# A minibinder for a PBP domain-containing protein

Our target is a PBP domain-containing protein from Nitrospinaceae.

Target sequence: MMTKHLVMGFVLIVLFASNSYGEPIVFIVNKDNPIASISNSGIQKIFLKKIKRWDSGEKAVPINLYNNTLVKRDFVSSILGMILHEYDQYWLGVKQRTGETEPRVVKSSKFVLKIVSVNKEAIGYLPEKYFNKLGRSSREKIKVVGIAR

Starting binder: MSILDYLEEASFDFIYYMLKLQSLEEVLESLKQDLIEDGVSEDEIDIAIRAYKRAFEKAIRARRSQ

Computed backbone of the complex, before any changes:
């Protein structure tokens, strides 16, 4: 009488465990940054400030978004393997131990784009949908170095 | 739509950061283009840019005096 619910629920969980329901995330740097690509692990290390410099020796400048953006939640989940509460606790712990804070936080994807367009050492992330709508002048100032699906 | 919404603490900190990278004129032009893209009227854009410039100049003076 009730066993059908348990079997269907288990099968659905298994079938969709590998699927991402978040929008793909595009990682961008300035067009003049010499890197061509970066792994998800490399992105994680930069955004957790475990790696603070590009291979060139220049300071890496990760640009974050407010917690109330969908792309921030998707980034924290897919790249950092956290939910937002765990993310906030991580940075609270880091601040208490070392005084470091999370990367510079901006309000929206347009501000991420503006910083990356003019700061050679910046790395940011955008929803793929937002990136795909960019005109040529905006695209010419940046390049894609990673995608998280 | 309102320029005052752009002047939230995070937005103000953003503009100060951008001024380390660009001139004030370049920052204000970028803001103007954003408002044009958002469909803000030219009259409202002019008002917003003057208010933003004044608020930013006041913040620069306050930081130098402190």

Every structure and outcome here comes from computational prediction, and nothing is measured in an experiment.

## The binder's second and third helices

We begin with Phe14Tyr/Asp34Ala, and predicted affinity decreases. In the starting design, our baseline, Phe14 on helix 2 rests against the target's Phe111, Lys114 and Ile115. Asp34, on helix 3, lies against the target's Lys110 and forms a salt bridge with its Lys114. The variant adds a hydroxyl at one site, removes a charge at the other, and cannot be placed reliably on the target. Either replacement could be responsible.

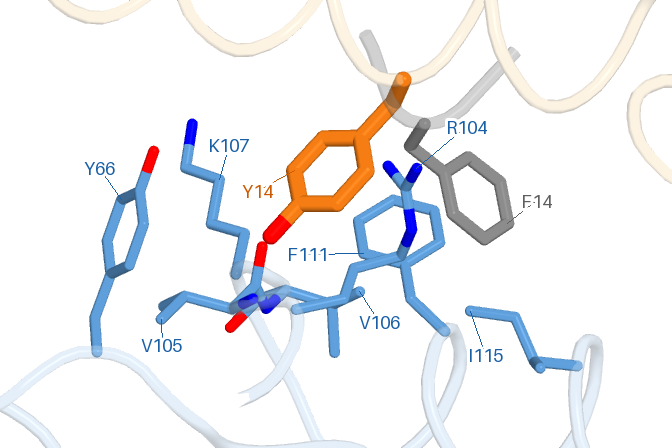
Phe14Tyr overlaid on the baseline pose near the target's Val106, Phe111 and Ile115, with the old side chain gray, the new one orange and target residues blue. Each close-up shows one of several predicted models, with close polar atoms joined by dashes; some don't hold up in repeat predictions, and the text doesn't count them.

With Ile15Val alone, predicted affinity decreases too. Ile15, on helix 2, has no persistent contact with the target, yet trimming a methyl group leaves the binding mode uncertain. The contacts don't explain this, though the residue may support the binder's own fold.

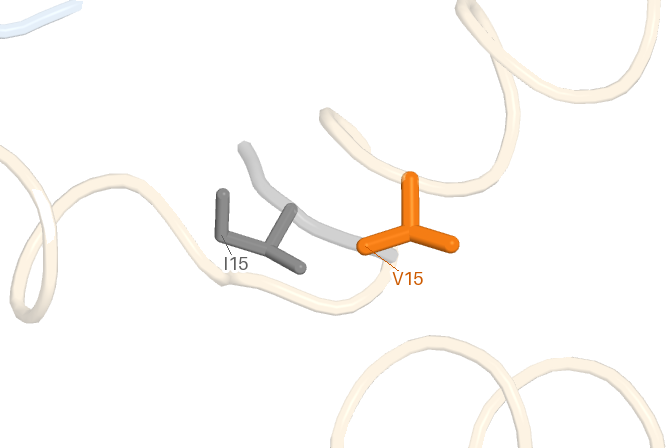
Ile15Val, with no target residue close enough to draw.

Ala10Pro/Asp34Phe lowers predicted affinity. Ala10 sits in the loop before helix 2 with no regular partner on the target, and proline restricts that backbone. Phenylalanine at 34 cannot keep the salt bridge to the target's Lys114. No dependable complex emerges, and we can't separate the two effects.

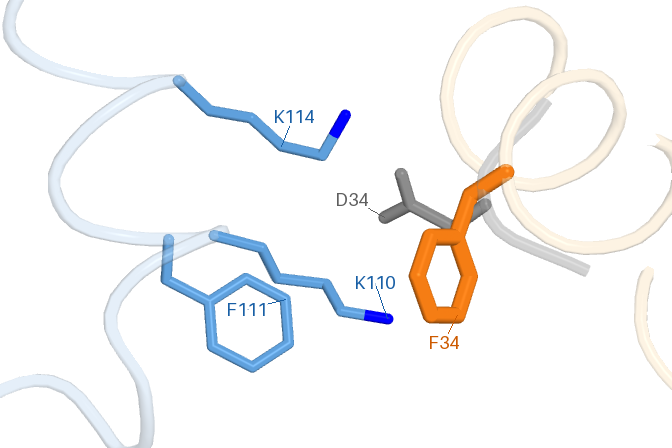
Asp34Phe overlaid on the baseline pose beside the target's Lys110, Phe111 and Lys114.

Next comes Ser30Asp/Asp34Glu, for which predicted affinity falls. Both original residues, on helix 3, engage the target's Lys114, Ser30 through a hydrogen bond. More negative charge sounds suitable near a lysine, but the binder's placement becomes uncertain. Perhaps reach and geometry matter as much as charge here.

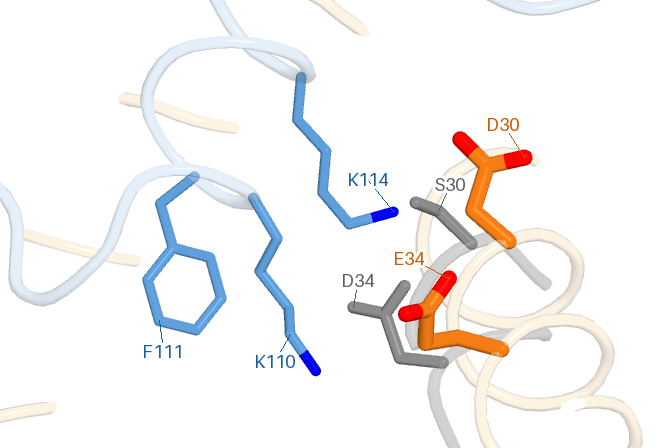
Ser30Asp/Asp34Glu overlaid on the baseline pose near the target's Lys110, Phe111 and Lys114.

For Asp13Ile, predicted affinity decreases. Asp13, on helix 2, forms a salt bridge with the target's Arg104, whereas isoleucine offers that charge only hydrocarbon. The variant has no trustworthy pose, plausibly because a polar residue suits this spot better.

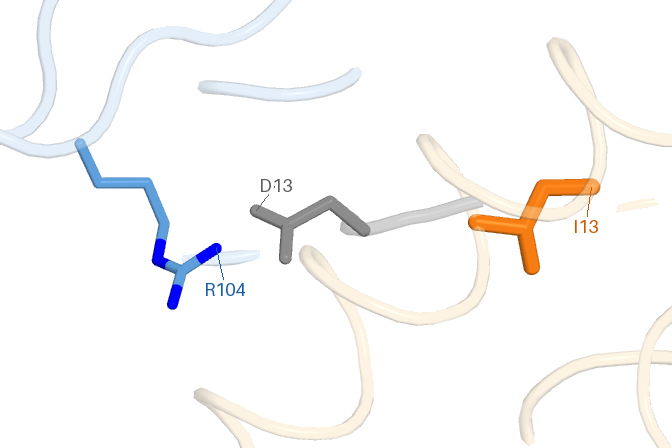
Asp13Ile overlaid on the baseline pose next to the target's Arg104.

## The first loop and the target's hydrophobic face

Ser11Ala leaves predicted affinity essentially unchanged. Ser11, in the loop, only grazes the target's Lys107, while alanine settles against its Phe111. The binder's Glu9 gains a salt bridge to that Lys107. Meanwhile Asp13 loses the target's Arg104, Met18 its Lys114, and Leu21 its Val118. Gains and losses seem to cancel, so the Asp13 bridge is apparently not indispensable. We keep Ser11.

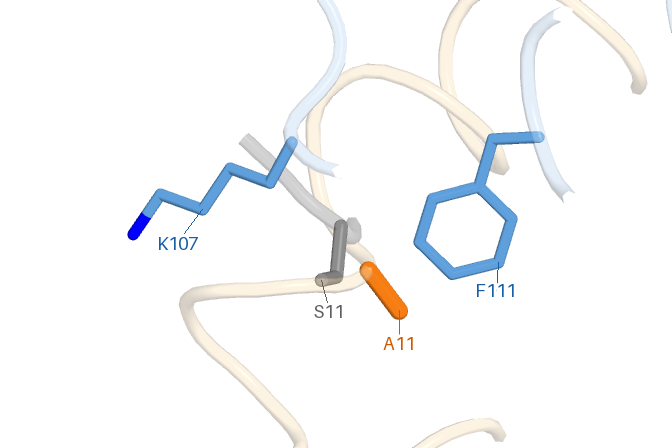
Ser11Ala with the target's Lys107 and Phe111.

When we make Phe14Gln/Ser30Met, predicted affinity drops. Glutamine puts a polar amide where the ring meets the target's Phe111 and Ile115, and methionine lacks the hydroxyl that Ser30 offers its Lys114. With the pose in doubt, we cannot say which matters more.

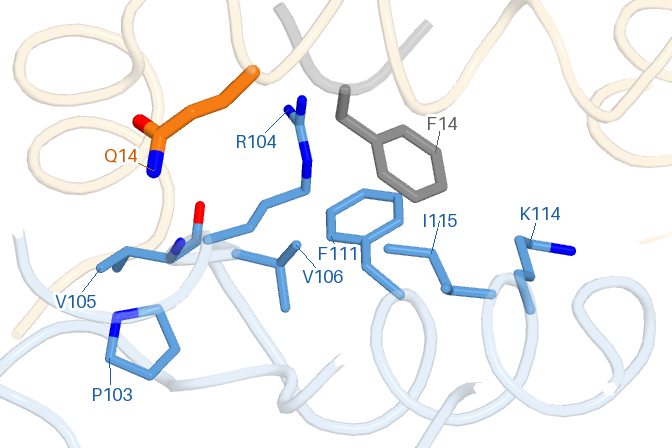
Phe14Gln overlaid on the baseline pose near the target's Phe111, Lys114 and Ile115.

Phe14Tyr/Tyr17Gln also decreases predicted affinity. Tyr17, about a turn along helix 2 from Phe14, lies against the target's Arg104 and Ile115 and hydrogen-bonds to its Asn119. Glutamine can form hydrogen bonds but lacks the broad ring. That may contribute to the unresolved binding mode, though position 14 changes too.

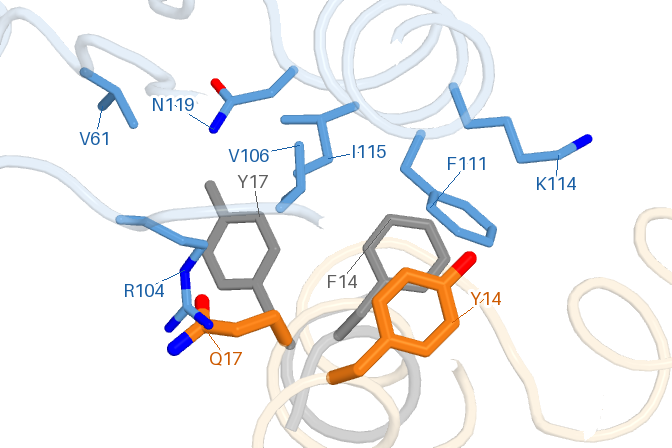
Phe14Tyr/Tyr17Gln overlaid on the baseline pose among the target's Arg104, Phe111, Ile115 and Asn119.

With Phe14Arg/Gln22Trp, we see a decrease in predicted affinity. Arginine brings positive charge to a largely hydrophobic site beside the target's Lys114, which is probably unfavorable. Gln22, in the loop after helix 2, touches the target's Val118, and tryptophan needs much more room. No convincing complex is available to test either idea.

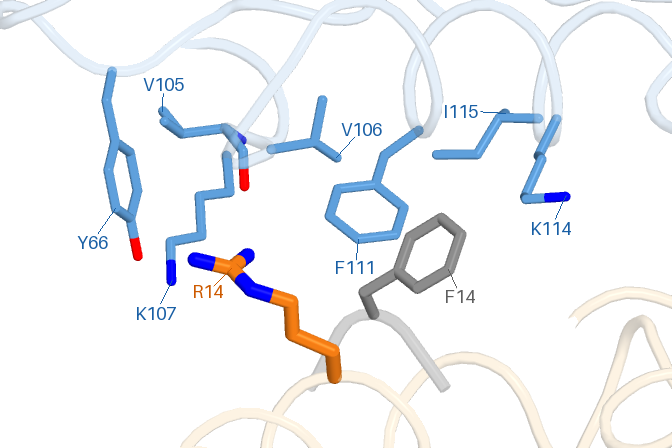
Phe14Arg overlaid on the baseline pose near the target's Lys107, Phe111 and Lys114.

Glu8Val/Phe14His takes predicted affinity down. Glu8, on helix 1, just brushes the target's Lys107, and valine removes its charge. Histidine keeps a ring at 14, but a smaller, more polar one that may suit the target's Phe111 and Ile115 less well. Where this variant sits is unclear.

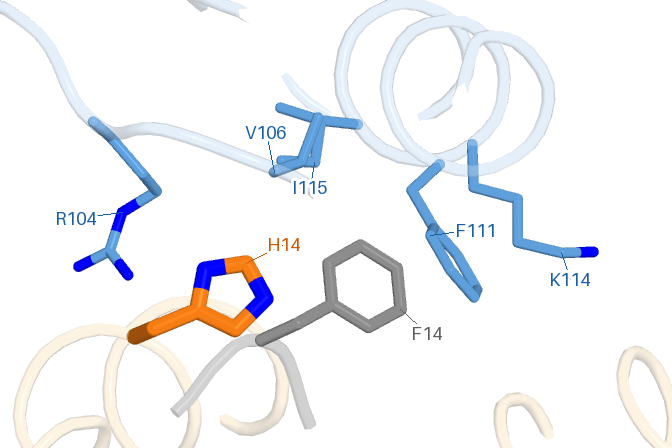
Phe14His overlaid on the baseline pose beside the target's Val106, Phe111 and Ile115.

For Leu21Lys/Asp38Glu, predicted affinity is lower. Leu21, at the end of helix 2, leans on the target's Val118 and Asn119, so lysine puts a charge into a partly nonpolar contact. On helix 3, glutamate lengthens the side chain that forms a salt bridge with the target's Lys110. Either could account for the unreliable placement.

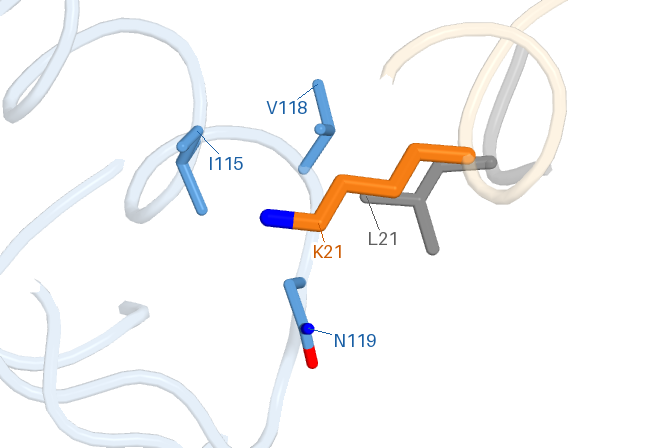
Leu21Lys overlaid on the baseline pose near the target's Ile115, Val118 and Asn119.

Now take Ala10Gly/Phe14Gly: predicted affinity decreases. Position 14 loses the whole side chain that meets the target's Phe111, Lys114 and Ile115. Glycines also make a backbone more flexible, which may loosen the loop and helix 2. The binder finds no well-defined position.

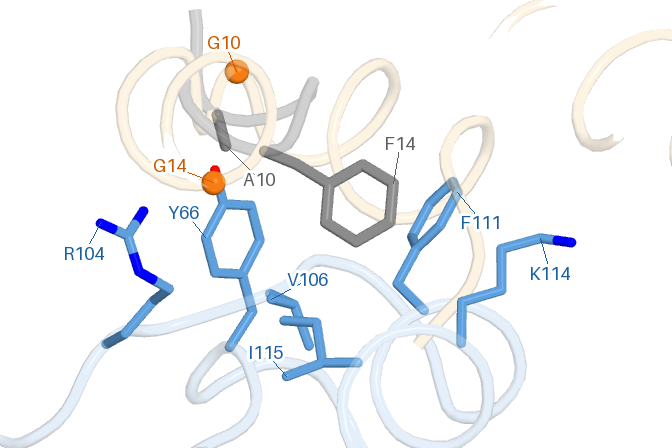
Ala10Gly/Phe14Gly overlaid on the baseline pose near the target's Val106, Phe111 and Ile115.

With Ala10Ile/Leu21Phe, predicted affinity increases greatly. Isoleucine reaches from the loop to the target's Phe111, which alanine does not reliably touch. Phe21 keeps leucine's partners, the target's Val118 and Asn119, but presents a broader surface. Extra hydrophobic contact at both ends of helix 2 is a likely explanation, although we cannot divide the credit. This variant becomes the baseline.

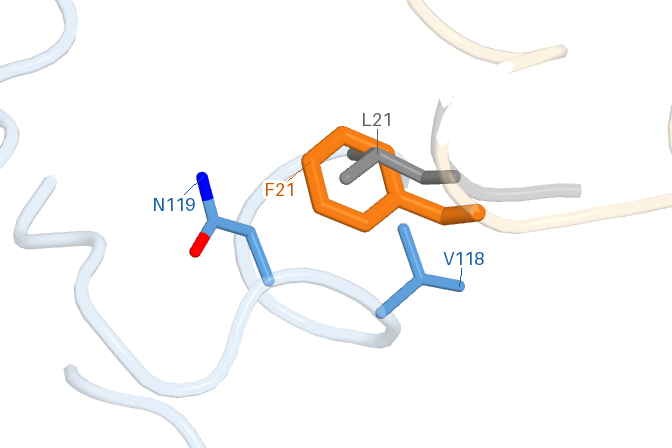
Leu21Phe with the target's Val118 and Asn119.

## Around the target's Phe111 and Lys114

On that baseline, Phe14Leu/Ser30Arg decreases predicted affinity sharply. Leucine stays hydrophobic but gives up the ring that meets the target's Phe111, Lys114 and Ile115. Ser30 hydrogen-bonds with the same Lys114, partly through backbone atoms, and arginine puts a like charge beside it. Repulsion is a reasonable, unproven explanation for the loss of a clear pose.

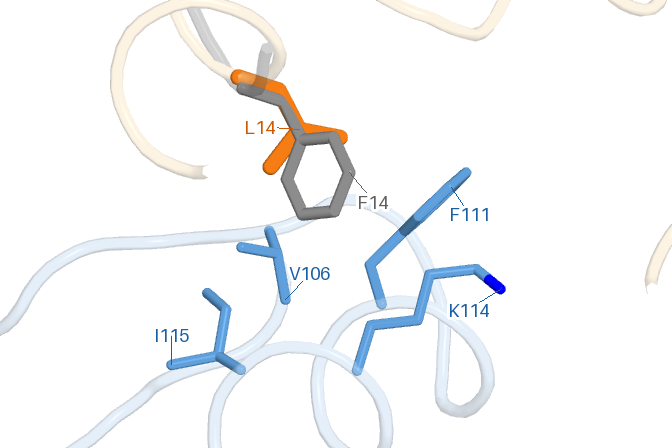
Phe14Leu overlaid on the baseline pose among the target's Val106, Phe111, Lys114 and Ile115.

Phe14Ser/Met18Leu increases predicted affinity. Of phenylalanine's partners, serine retains only the target's Phe111. A turn along helix 2, Met18 lies against the target's Lys114, Ile115 and Val118, whereas Leu18 trades Val118 for Phe111. The binder's Ile15 now reaches that ring too, while its Glu9 loses touch with it.

We might infer that a small residue at 14 lets its neighbors close around the target's ring, though neither replacement is tested alone. Evidently Phe14 is not essential in this setting, and we carry both replacements forward.

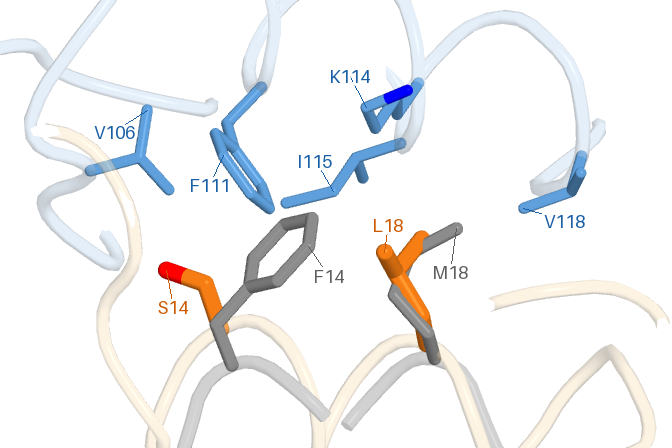
Phe14Ser/Met18Leu with the target's Phe111, Lys114, Ile115 and Val118.

## Helix 4 and the contacts of helices 2 and 3

Then we try Tyr52Phe, and predicted affinity rises. Position 52, on helix 4, has no lasting contact with the target before or after. Elsewhere, the binder's Glu9 gains a salt bridge with the target's Lys110, and its Leu31 meets the target's Phe111. Removing the hydroxyl may adjust how the helices fit together, an indirect effect we can only infer. Phe52 joins the baseline.

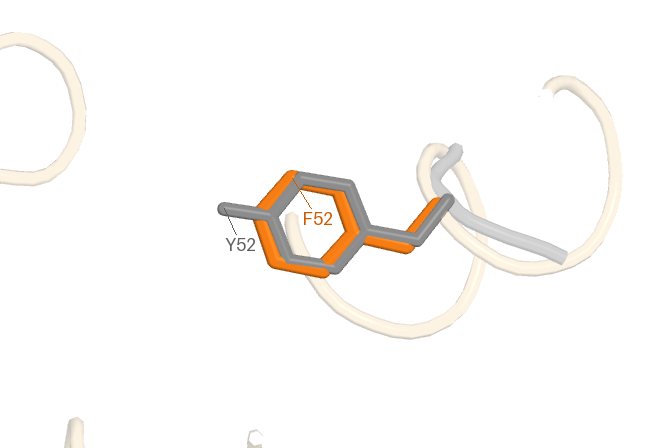
Tyr52Phe, with no target residue near enough to be shown.

Asp34Gly produces a large decrease in predicted affinity. Here position 34 finally changes by itself. Glycine can neither lie against the target's Lys110 nor pair with its Lys114, and the complex becomes uncertain. Glycine may also weaken helix 3, but every variant that replaces Asp34 fares worse, which suggests that this short acidic side chain fits particularly well.

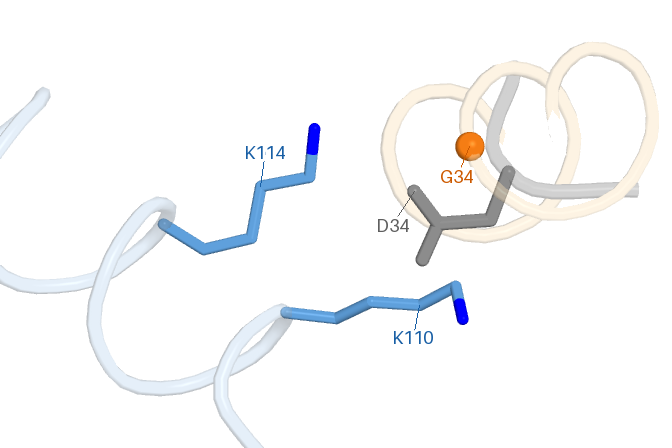
Asp34Gly with the target's Lys110 and Lys114.

With Ser14Phe/Phe21Tyr, predicted affinity falls steeply. The restored Phe14 touches the target's Val106, Lys114 and Ile115 as well as its Phe111. Tyr21 keeps the target's Val118 and Asn119 and adds a hydrogen bond to the latter. However, the binder's Glu9 loses the target's Ser108 and Lys110, and its Ser11 loses the target's Lys107.

Local gains can therefore accompany an overall loss. The added bulk may displace the binder's first loop, though we cannot assign that to either replacement. The baseline stands.

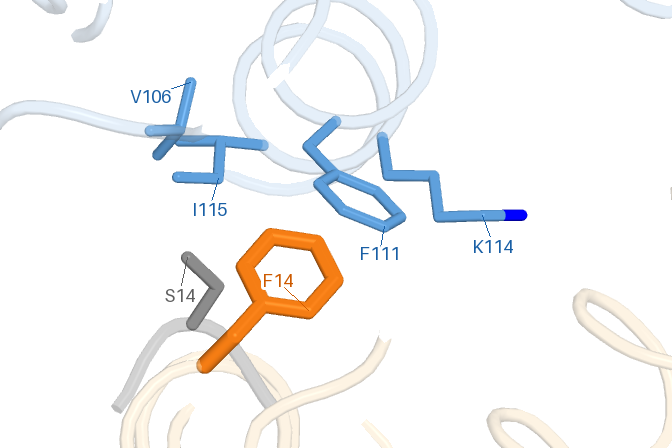
Ser14Phe with the target's Val106, Phe111, Lys114 and Ile115.

For Ile15Thr, predicted affinity decreases greatly. In this baseline, Ile15 rests on the target's Phe111, which the smaller, polar threonine scarcely reaches. The salt bridge from the binder's Glu9 to the target's Lys110 also disappears. Since valine fares worse even when position 15 has no regular target contact, isoleucine may serve both the fold and the interface. We keep it.

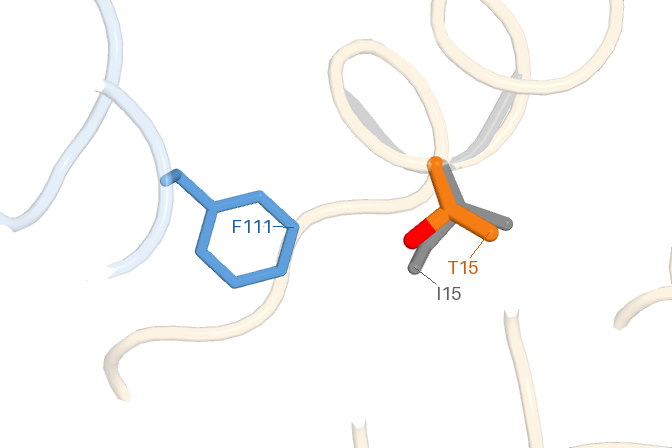
Ile15Thr beside the target's Phe111.

## What the target wants from a binder

The best design carries Ala10Ile/Phe14Ser/Met18Leu/Leu21Phe/Tyr52Phe. Its predicted affinity is far above that of the starting design, and its interface is modelled with confidence.

Final binder: MSILDYLEEISFDSIYYLLKFQSLEEVLESLKQDLIEDGVSEDEIDIAIRAFKRAFEKAIRARRSQ

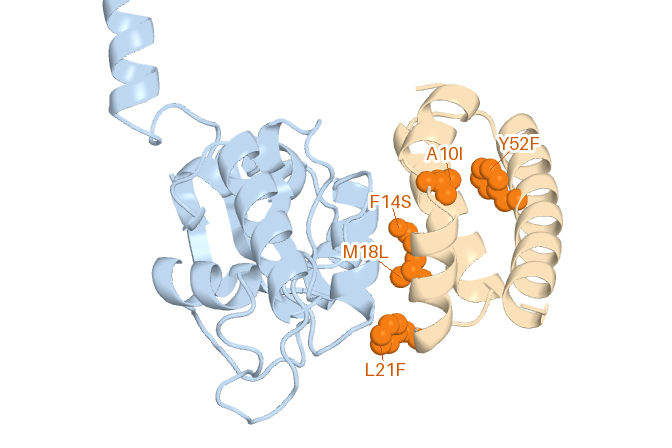
The whole final complex, with the target pale blue, the binder pale orange and side chains that differ from the start as orange spheres.

The predictions favor a hydrophobic cluster around the target's Phe111, supplied by the binder's Ile10, Ile15, Leu18 and Leu31, with a small serine at 14 when leucine is at 18. Along helix 2, they favor aromatic rings: Tyr17 against the target's Arg104, Ile115 and Asn119, and Phe21 against its Val118 and Asn119. Away from the interface, phenylalanine is preferred to tyrosine at binder position 52.

For the target's lysines, the favored design offers acidic and hydrogen-bonding partners. The binder's Ser30 and Asp34 engage the target's Lys114, while its Glu9 and Asp38 pair with the target's Lys110.

The clearest things to avoid in the binder, according to single replacements, are shrinking Ile15, stripping away the Asp34 side chain and, at least in the starting design, putting isoleucine at 13. Paired replacements argue more tentatively against positive charge at 14, 21 or 30, against glycine or proline at 10, and against restoring Phe14 together with tyrosine at 21.